# A helical minibinder against an Aeromonas DUF4468 domain-containing protein

The starting design is a 65-residue helical minibinder that rests mainly on a loop and short helix of the target, a DUF4468 domain-containing protein from Aeromonas. All structures and binding outcomes here are computed predictions, and none comes from an assay.

Target sequence: MNKWILGAVAAVSLTGCVSAPADKPVNPADTEFAQVYDAPGMSKGQIYEGILKWIAENFKSAKSVIEYQNANDGVLIGNGMLNYPCNSFDCIGKAAWKVKFTMKVETKDGKFKTDFKNLLLDIPAVVNQFGSYPAMETPIQTQGDLDAVKPKLLEFGNQIKSSLTTDNPDW

Starting design: NNNNSDYLNGDGEEERQELKERLTSIFQEAMKEKGMTIEDVRAKLKEYGYAEDVSEAVLDALRAQ

In silico complex, binder last:
Amino acid sequence: MNKWILGAVAAVSLTGCVSAPADKPVNPADTEFAQVYDAPGMSKGQIYEGILKWIAENFKSAKSVIEYQNANDGVLIGNGMLNYPCNSFDCIGKAAWKVKFTMKVETKDGKFKTDFKNLLLDIPAVVNQFGSYPAMETPIQTQGDLDAVKPKLLEFGNQIKSSLTTDNPDW
Amino acid sequence: NNNNSDYLNGDGEEERQELKERLTSIFQEAMKEKGMTIEDVRAKLKEYGYAEDVSEAVLDALRAQ
Repeated sequence: MNKWILGAVAAVSLTGCVSAPADKPVNPADTEFAQVYDAPGMSKGQIYEGILKWIAENFKSAKSVIEYQNANDGVLIGNGMLNYPCNSFDCIGKAAWKVKFTMKVETKDGKFKTDFKNLLLDIPAVVNQFGSYPAMETPIQTQGDLDAVKPKLLEFGNQIKSSLTTDNPDW
Repeated sequence: NNNNSDYLNGDGEEERQELKERLTSIFQEAMKEKGMTIEDVRAKLKEYGYAEDVSEAVLDALRAQ
């Protein structure tokens, strides 16, 4: 067996972080997604203000940026970042990754919609026995990474919905 | 807070501490569930290219439990 070919394959594991085996490529269209949530008994304005409060309480200063807000139209657009959702050894090579995203919220009487797009993996620089690899930022390219990230982003809508139903002050 | 630098300039020391805590938690579970030793953990930290200061902090935390 030619050691050059085998050695090149092993050495060309360029990440040095064996973060994942080859994974099914993602369809880029699937990296943008939306969901509608009910907020019965609330006006567009009440929902809009409640979502602003939720953002202020959960996306503190250094981790999110509102790019656009229009209270009359009930529209919010902002950029956020979360840790790559790794809670087990299987993804340990990704534990230092971040996920950037754009969230759009649209409100109407009795409901709101979240829309996520521009998903980016923010991968830190790595120096290991195989080399030095610069920091990089890349779209989500594998189905495995999308499957890890999407549920966490959709859970924001459930958290917002829950906060709206429990934070209805009457004072 | 509309400054893109907020993503890049989240306190680097704070980010590093959060990373140490995440790695420690994951390796604690791997030590319990997979029987990994401290030596196994050190080898994995080196394999994945985690910095020496991060790696030593993780190992120290695992030894202290």

The binder's second and third helices gather around target Phe89 and Ile92, while its first helix reaches target Met81. Each variant is compared with the parent sequence, the best design so far.

## The second helix and its surroundings

Variant 1 puts glutamate in place of Arg22 and isoleucine in place of Lys34. The arginine lies against target Asn83 and hydrogen-bonds to the Ala95 backbone, and the lysine touches target Phe89. The predicted affinity trails that of the parent sequence by far. The variant cannot be placed reliably, so its contacts are unknown and neither change can be singled out.

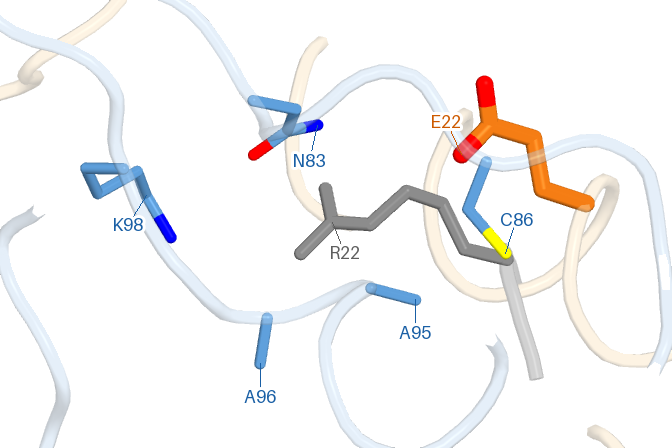
Glutamate (orange) in place of Arg22 (gray), with target residues in blue, including Asn83, Ala95 and Lys98. Only one of the repeated predictions is pictured each time, with dashes for its possible hydrogen bonds; the discussion ignores those that don't recur across predictions.

Variant 2 has aspartate in place of Glu15, which grazes target Lys98, and lysine in place of Ala30, which touches target Phe89. The prediction flags little change in affinity. Asp15 forms salt bridges with target Lys63 and Lys98, and Lys30 meets target Phe89 as binder Lys34 leaves it. Gains and losses may cancel.

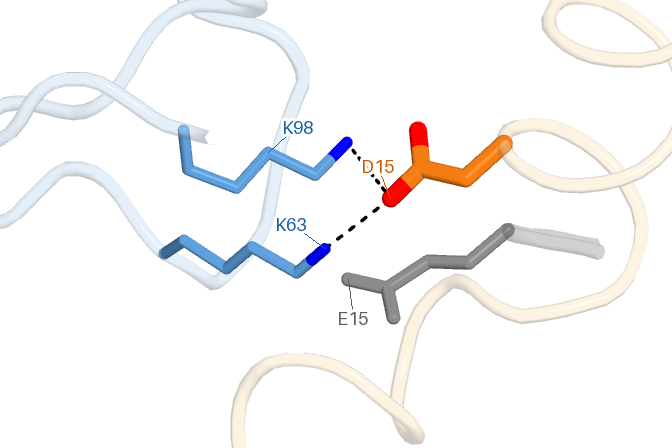
Aspartate in place of Glu15, with target Lys63 and Lys98.

Variant 3 carries glutamate in place of Lys32 and, in the third helix, isoleucine in place of Val41. Neither original residue has a lasting target contact. The modelled grip neither tightens nor loosens. The binder shifts and its Glu18 hydrogen-bonds to target Asn83, but both new residues stay off the interface, which probably explains the tolerance.

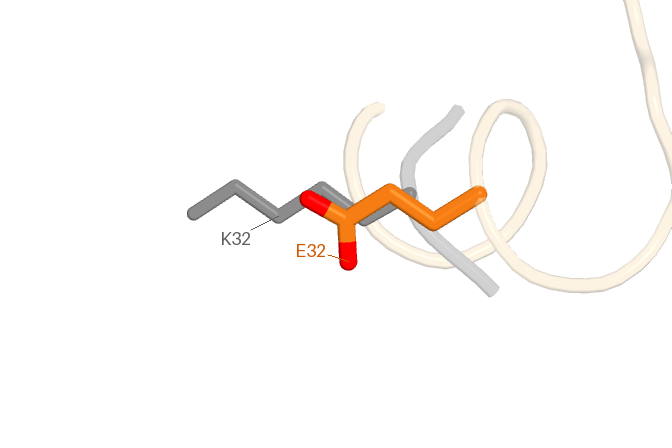
Glutamate in place of Lys32, with no target residue near enough to draw.

Variant 4 puts phenylalanine in place of Asn2, clear of the target in the first helix, and tyrosine in place of Arg22, the partner of target Ala95. These changes presumably make the binder far inferior to the parent sequence in predicted binding. Phe2 stays free, while Tyr22 hydrogen-bonds to the backbone of target Cys86, Asn87 and Ser88. The binder moves and its Tyr7 leaves target Met81, so fitting the ring may carry a cost elsewhere.

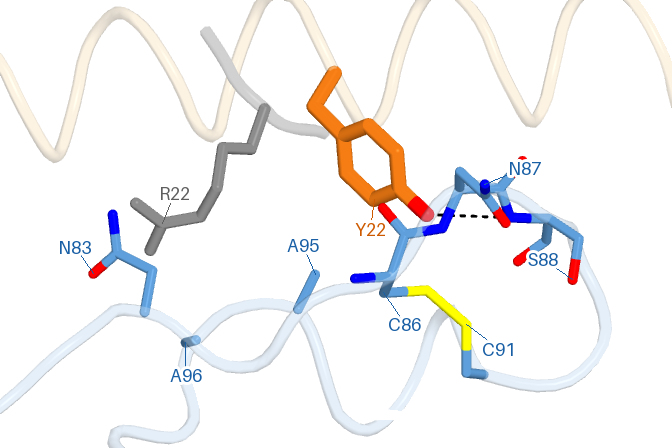
Tyrosine in place of Arg22, with target Cys86, Asn87, Ser88 and Ala95.

Variant 5 has arginine in place of Leu19, which rests on target Ala95 and Ala96. The computation places it far below the parent sequence. In a shifted pose, Arg19 keeps only Ala96 of that pair and sits near target Lys98. Lost nonpolar packing and charge repulsion are the likely causes.

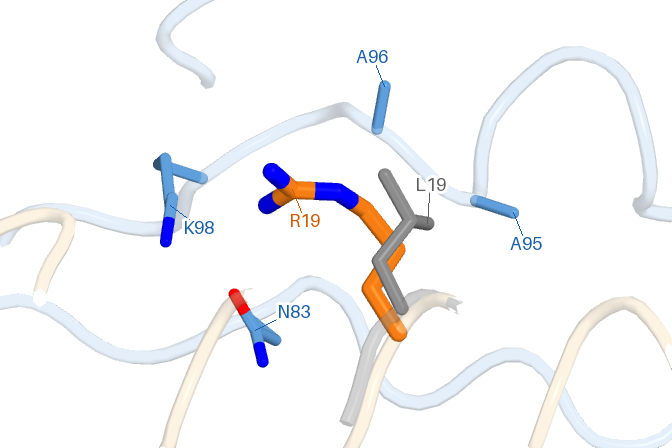
Arginine in place of Leu19, the old binder overlaid on the new pose, with target Ala95, Ala96 and Lys98.

Variant 6 combines isoleucine in place of Ala30, beside target Phe89, with glutamine in place of Lys46, a third-helix residue that brushes target Asn128. Its expected affinity falls far short of the parent's. Ile30 still meets Phe89, but the pose shifts, binder Lys34 leaves that ring and Gln46 has no steady partner. Variant 2 tolerates both lysine at position 30 and the same Lys34 loss, so isoleucine's branching or the change at 46 may be responsible.

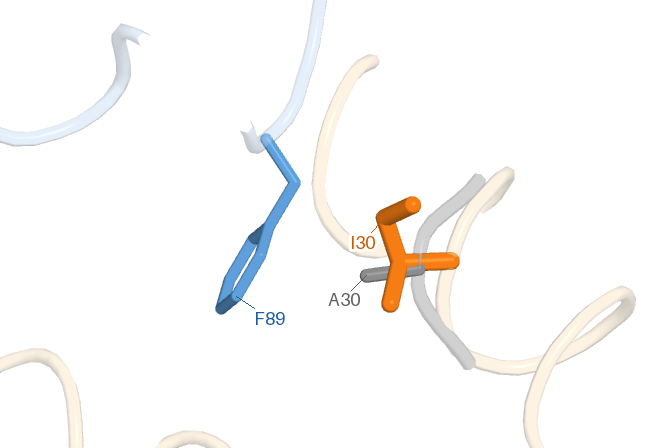
Isoleucine in place of Ala30, with target Phe89.

Variant 7 has only glutamine in place of Arg22, which contacts target Asn83 and Ala95. The prediction flags a loss of affinity. The binder shifts, and Gln22 bonds to the target Cys86 backbone instead. A longer, positive side chain probably suits the backbone carbonyls here better.

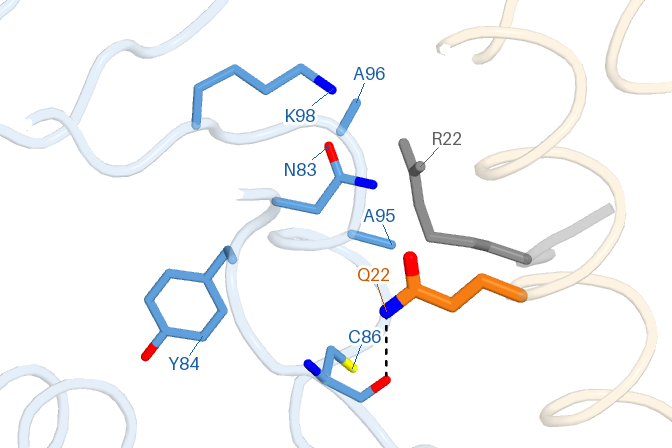
Glutamine in place of Arg22, with target Asn83, Cys86 and Ala95.

Variant 8 puts glutamine in place of Glu18, which only skims target Asn83. The predicted grip tightens, and this becomes the parent sequence. Gln18 hydrogen-bonds to Asn83, while the pose adjusts and binder Tyr7 leaves target Met81. Glutamate also bonds to Asn83 in variant 3 without benefit, so the advantage may lie in a neutral amide that both donates and accepts hydrogen bonds.

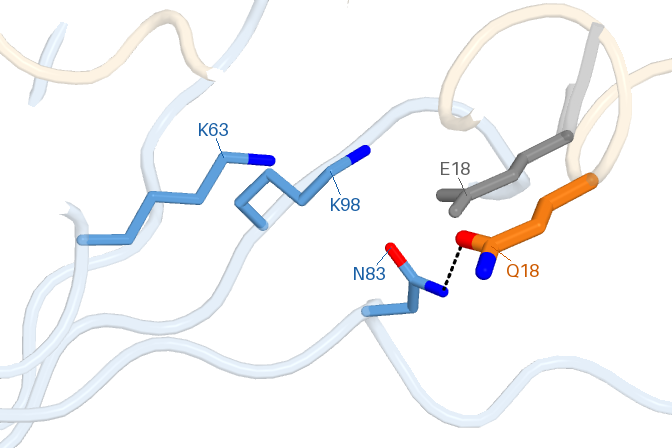
Glutamine in place of Glu18, with target Lys63, Asn83 and Lys98.

## The binder's loops

Variant 9 has methionine in place of Tyr50, which hydrogen-bonds to the backbone of target Ile92 and Ala95. In predicted binding, this makes the binder far inferior to the parent sequence. Met50 rests on target Ala96, and the shifted binder loses its packing from Arg22 to target Asn83 and from Lys44 to target Phe89. The tyrosine hydroxyl likely anchors the pose.

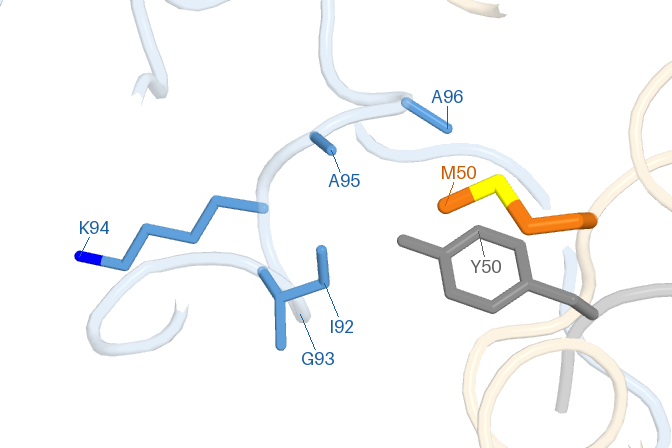
Methionine in place of Tyr50, with target Ile92, Ala95 and Ala96.

Variant 10 puts tryptophan in place of Gly10, which has no steady contact, and serine in place of Gly49, which brushes target Val126, Val127 and Asn128. Modelling places it below the parent sequence. Trp10 only grazes the target, Ser49 presses on Val126, and the binder shifts, losing the bond from its Glu47 backbone to Asn128. Either loop may need glycine's flexibility.

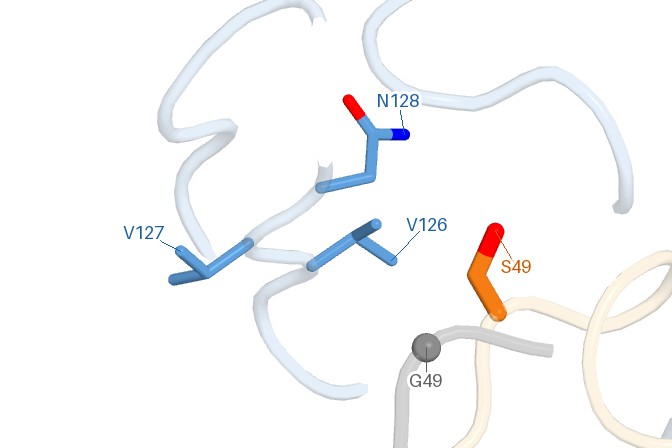
Serine in place of Gly49, with target Val126, Val127 and Asn128.

Variant 11 pairs glutamine in place of the unengaged Gly10 with tyrosine in place of Arg22, which bonds to target Ala95. The computed affinity trails the parent's by a wide margin. Gln10 finds no partner, and Tyr22 bonds to target Asn83 in an altered pose. Together with variant 4, this suggests that tyrosine is a poor substitute for a flexible cation, though neither variant isolates it.

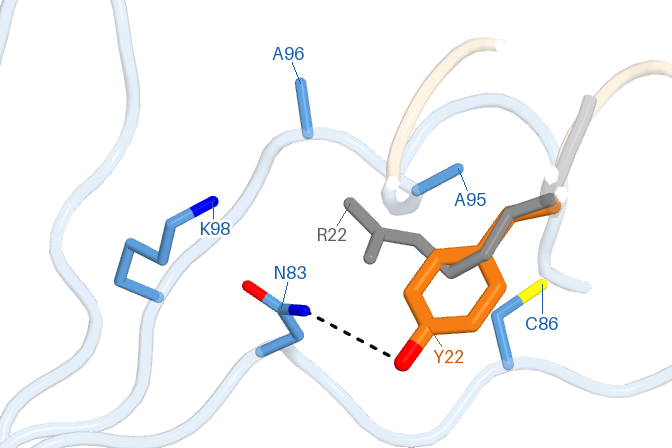
Tyrosine in place of Arg22, with target Asn83, Ala95 and Lys98.

Variant 12 has tryptophan in place of Leu8, lightly touching target Met81, and asparagine in place of Tyr50, bonded to target Ile92 and Ala95. The prediction flags a large affinity loss. The binder moves, with Trp8 against target Phe59, Asn79, Gly80 and Phe101, while Asn50 scarcely reaches target Ala96. As in variant 9, losing the tyrosine's hydrogen bonds is a plausible cause.

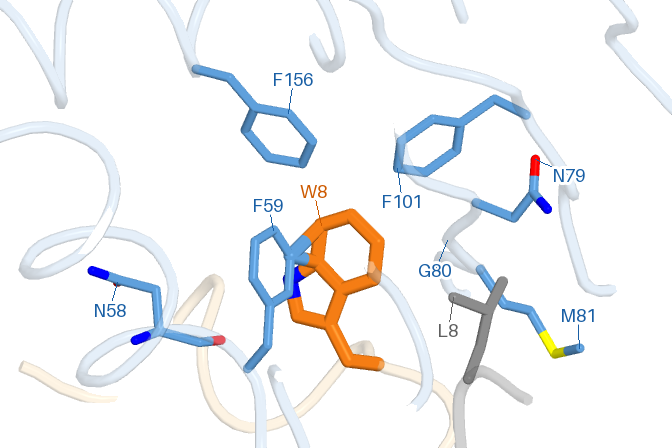
Tryptophan in place of Leu8, the old binder overlaid on the new pose, with target Phe59, Met81 and Phe101.

## Around target Phe89

Variant 13 puts methionine in place of Phe27, a second-helix residue lying against target Phe89 and Ile92. The modelled grip is about the same, and the parent sequence stays. Met27 keeps both contacts, so nonpolar bulk seems to matter more than aromaticity.

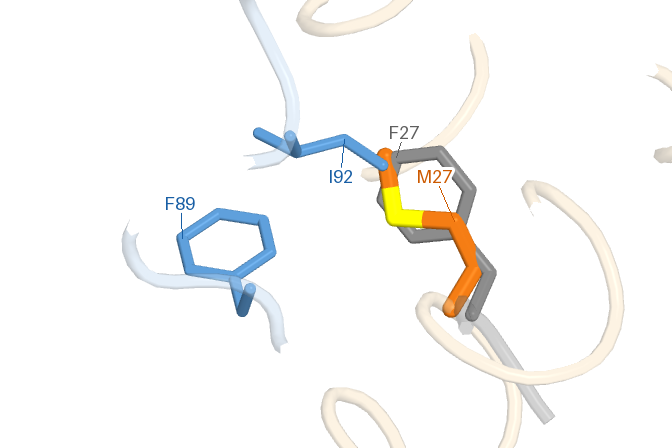
Methionine in place of Phe27, with target Phe89 and Ile92.

Variant 14 alters the third helix, with alanine in place of Lys44, which touches target Phe89, and lysine in place of Glu47, whose backbone bonds to target Asn128. The pair is predicted to make a superior binder, and both changes carry forward. Both contacts persist, so they do not explain the gain. Alanine's preference for helices may contribute.

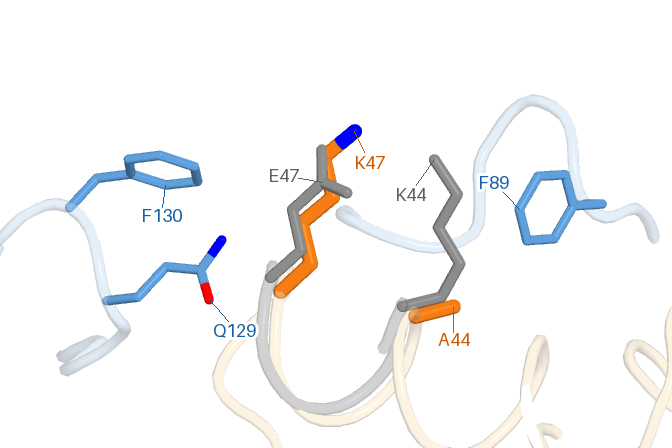
Alanine in place of Lys44 and lysine in place of Glu47, with target Phe89, Gln129 and Phe130.

## Along the target strand from Met81 to Asn83

Variant 15 has alanine in place of Asn9, a loop residue without steady contacts, and lysine in place of Arg22, which bonds to target Ala95 but sits near the positive Lys98. The computation ranks it above the parent sequence, which it replaces. Ala9 nestles against target Met81 and Lys98, and its backbone bonds to Ser61 and Met81. Binder Tyr7, Leu8 and Gly10 gain contacts too, although Leu23 leaves target Ile92. Lys22 bonds to the backbone of target Tyr84 and Ala95 and no longer crowds Lys98. Better loop seating, reduced repulsion or both could account for the gain.

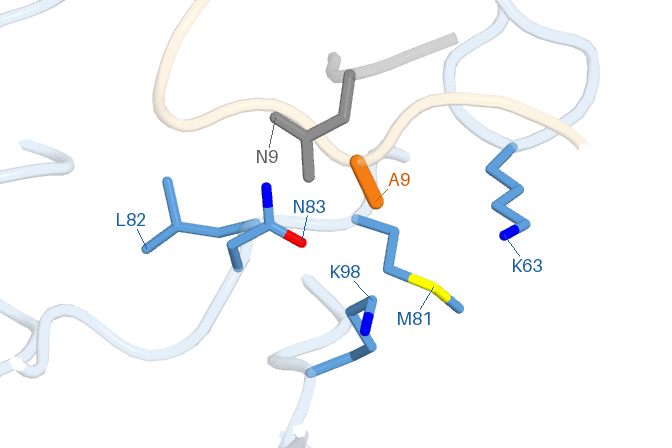
Alanine in place of Asn9, with target Lys63, Met81 and Lys98.

Variant 16 puts phenylalanine in place of Tyr7, which now lies against target Leu82 and Lys152 and pairs backbones with Asn83. Its predicted affinity roughly equals the parent's, and the change is not kept. Phe7 holds the same contacts, and the backbone of binder Asp6 adds a bond to target Asn83. This hydroxyl appears dispensable.

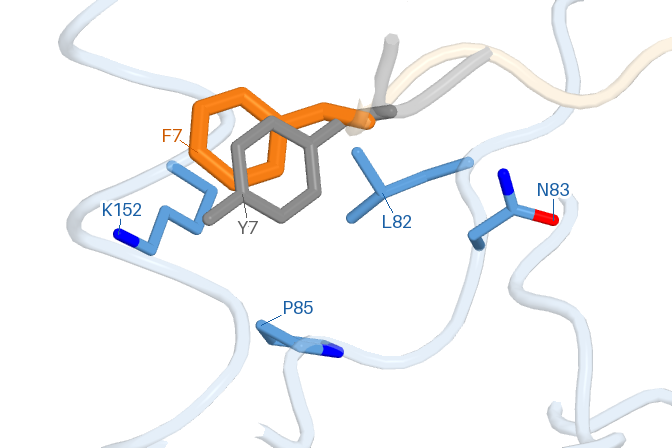
Phenylalanine in place of Tyr7, with target Leu82, Asn83 and Lys152.

## The whole interface

The best design is variant 15, carrying Ala9, Gln18, Lys22, Ala44 and Lys47. It is predicted to bind far better than the starting design, with a confidently modelled interface.

Final sequence: NNNNSDYLAGDGEEERQQLKEKLTSIFQEAMKEKGMTIEDVRAALKKYGYAEDVSEAVLDALRAQ

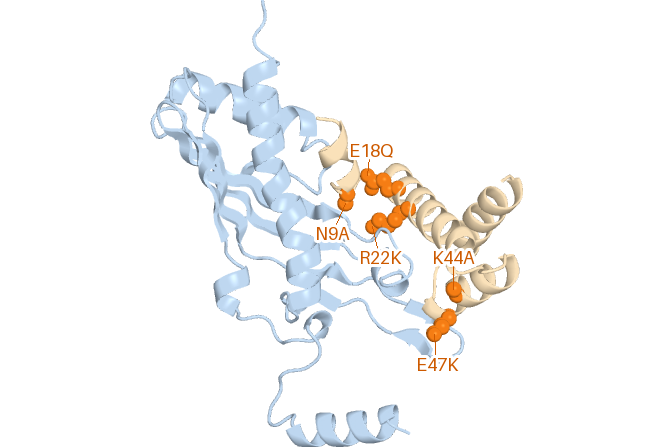
The final complex, with the target pale blue, the binder pale orange and side chains that differ from the start as orange spheres.

The predictions favor a binder that covers target Phe89 and Ile92 with nonpolar side chains, such as Ile26 and either phenylalanine or methionine at 27, and lays Leu19 over target Ala95 and Ala96. Around this patch they favor hydrogen-bond donors: Tyr50 and a flexible cation at 22 for the target backbone, and Gln18 for target Asn83. Alanine at 9, in a loop lying along the target strand, is favored together with Lys22, as is Ala44 together with Lys47. Either tyrosine or phenylalanine serves at 7.

They disfavor arginine at 19, glutamine at 22 and replacing Tyr50. Judging only from paired changes, they also argue against glutamate or tyrosine at 22, isoleucine at 30 with glutamine at 46, and enlarging Gly10 and Gly49 together.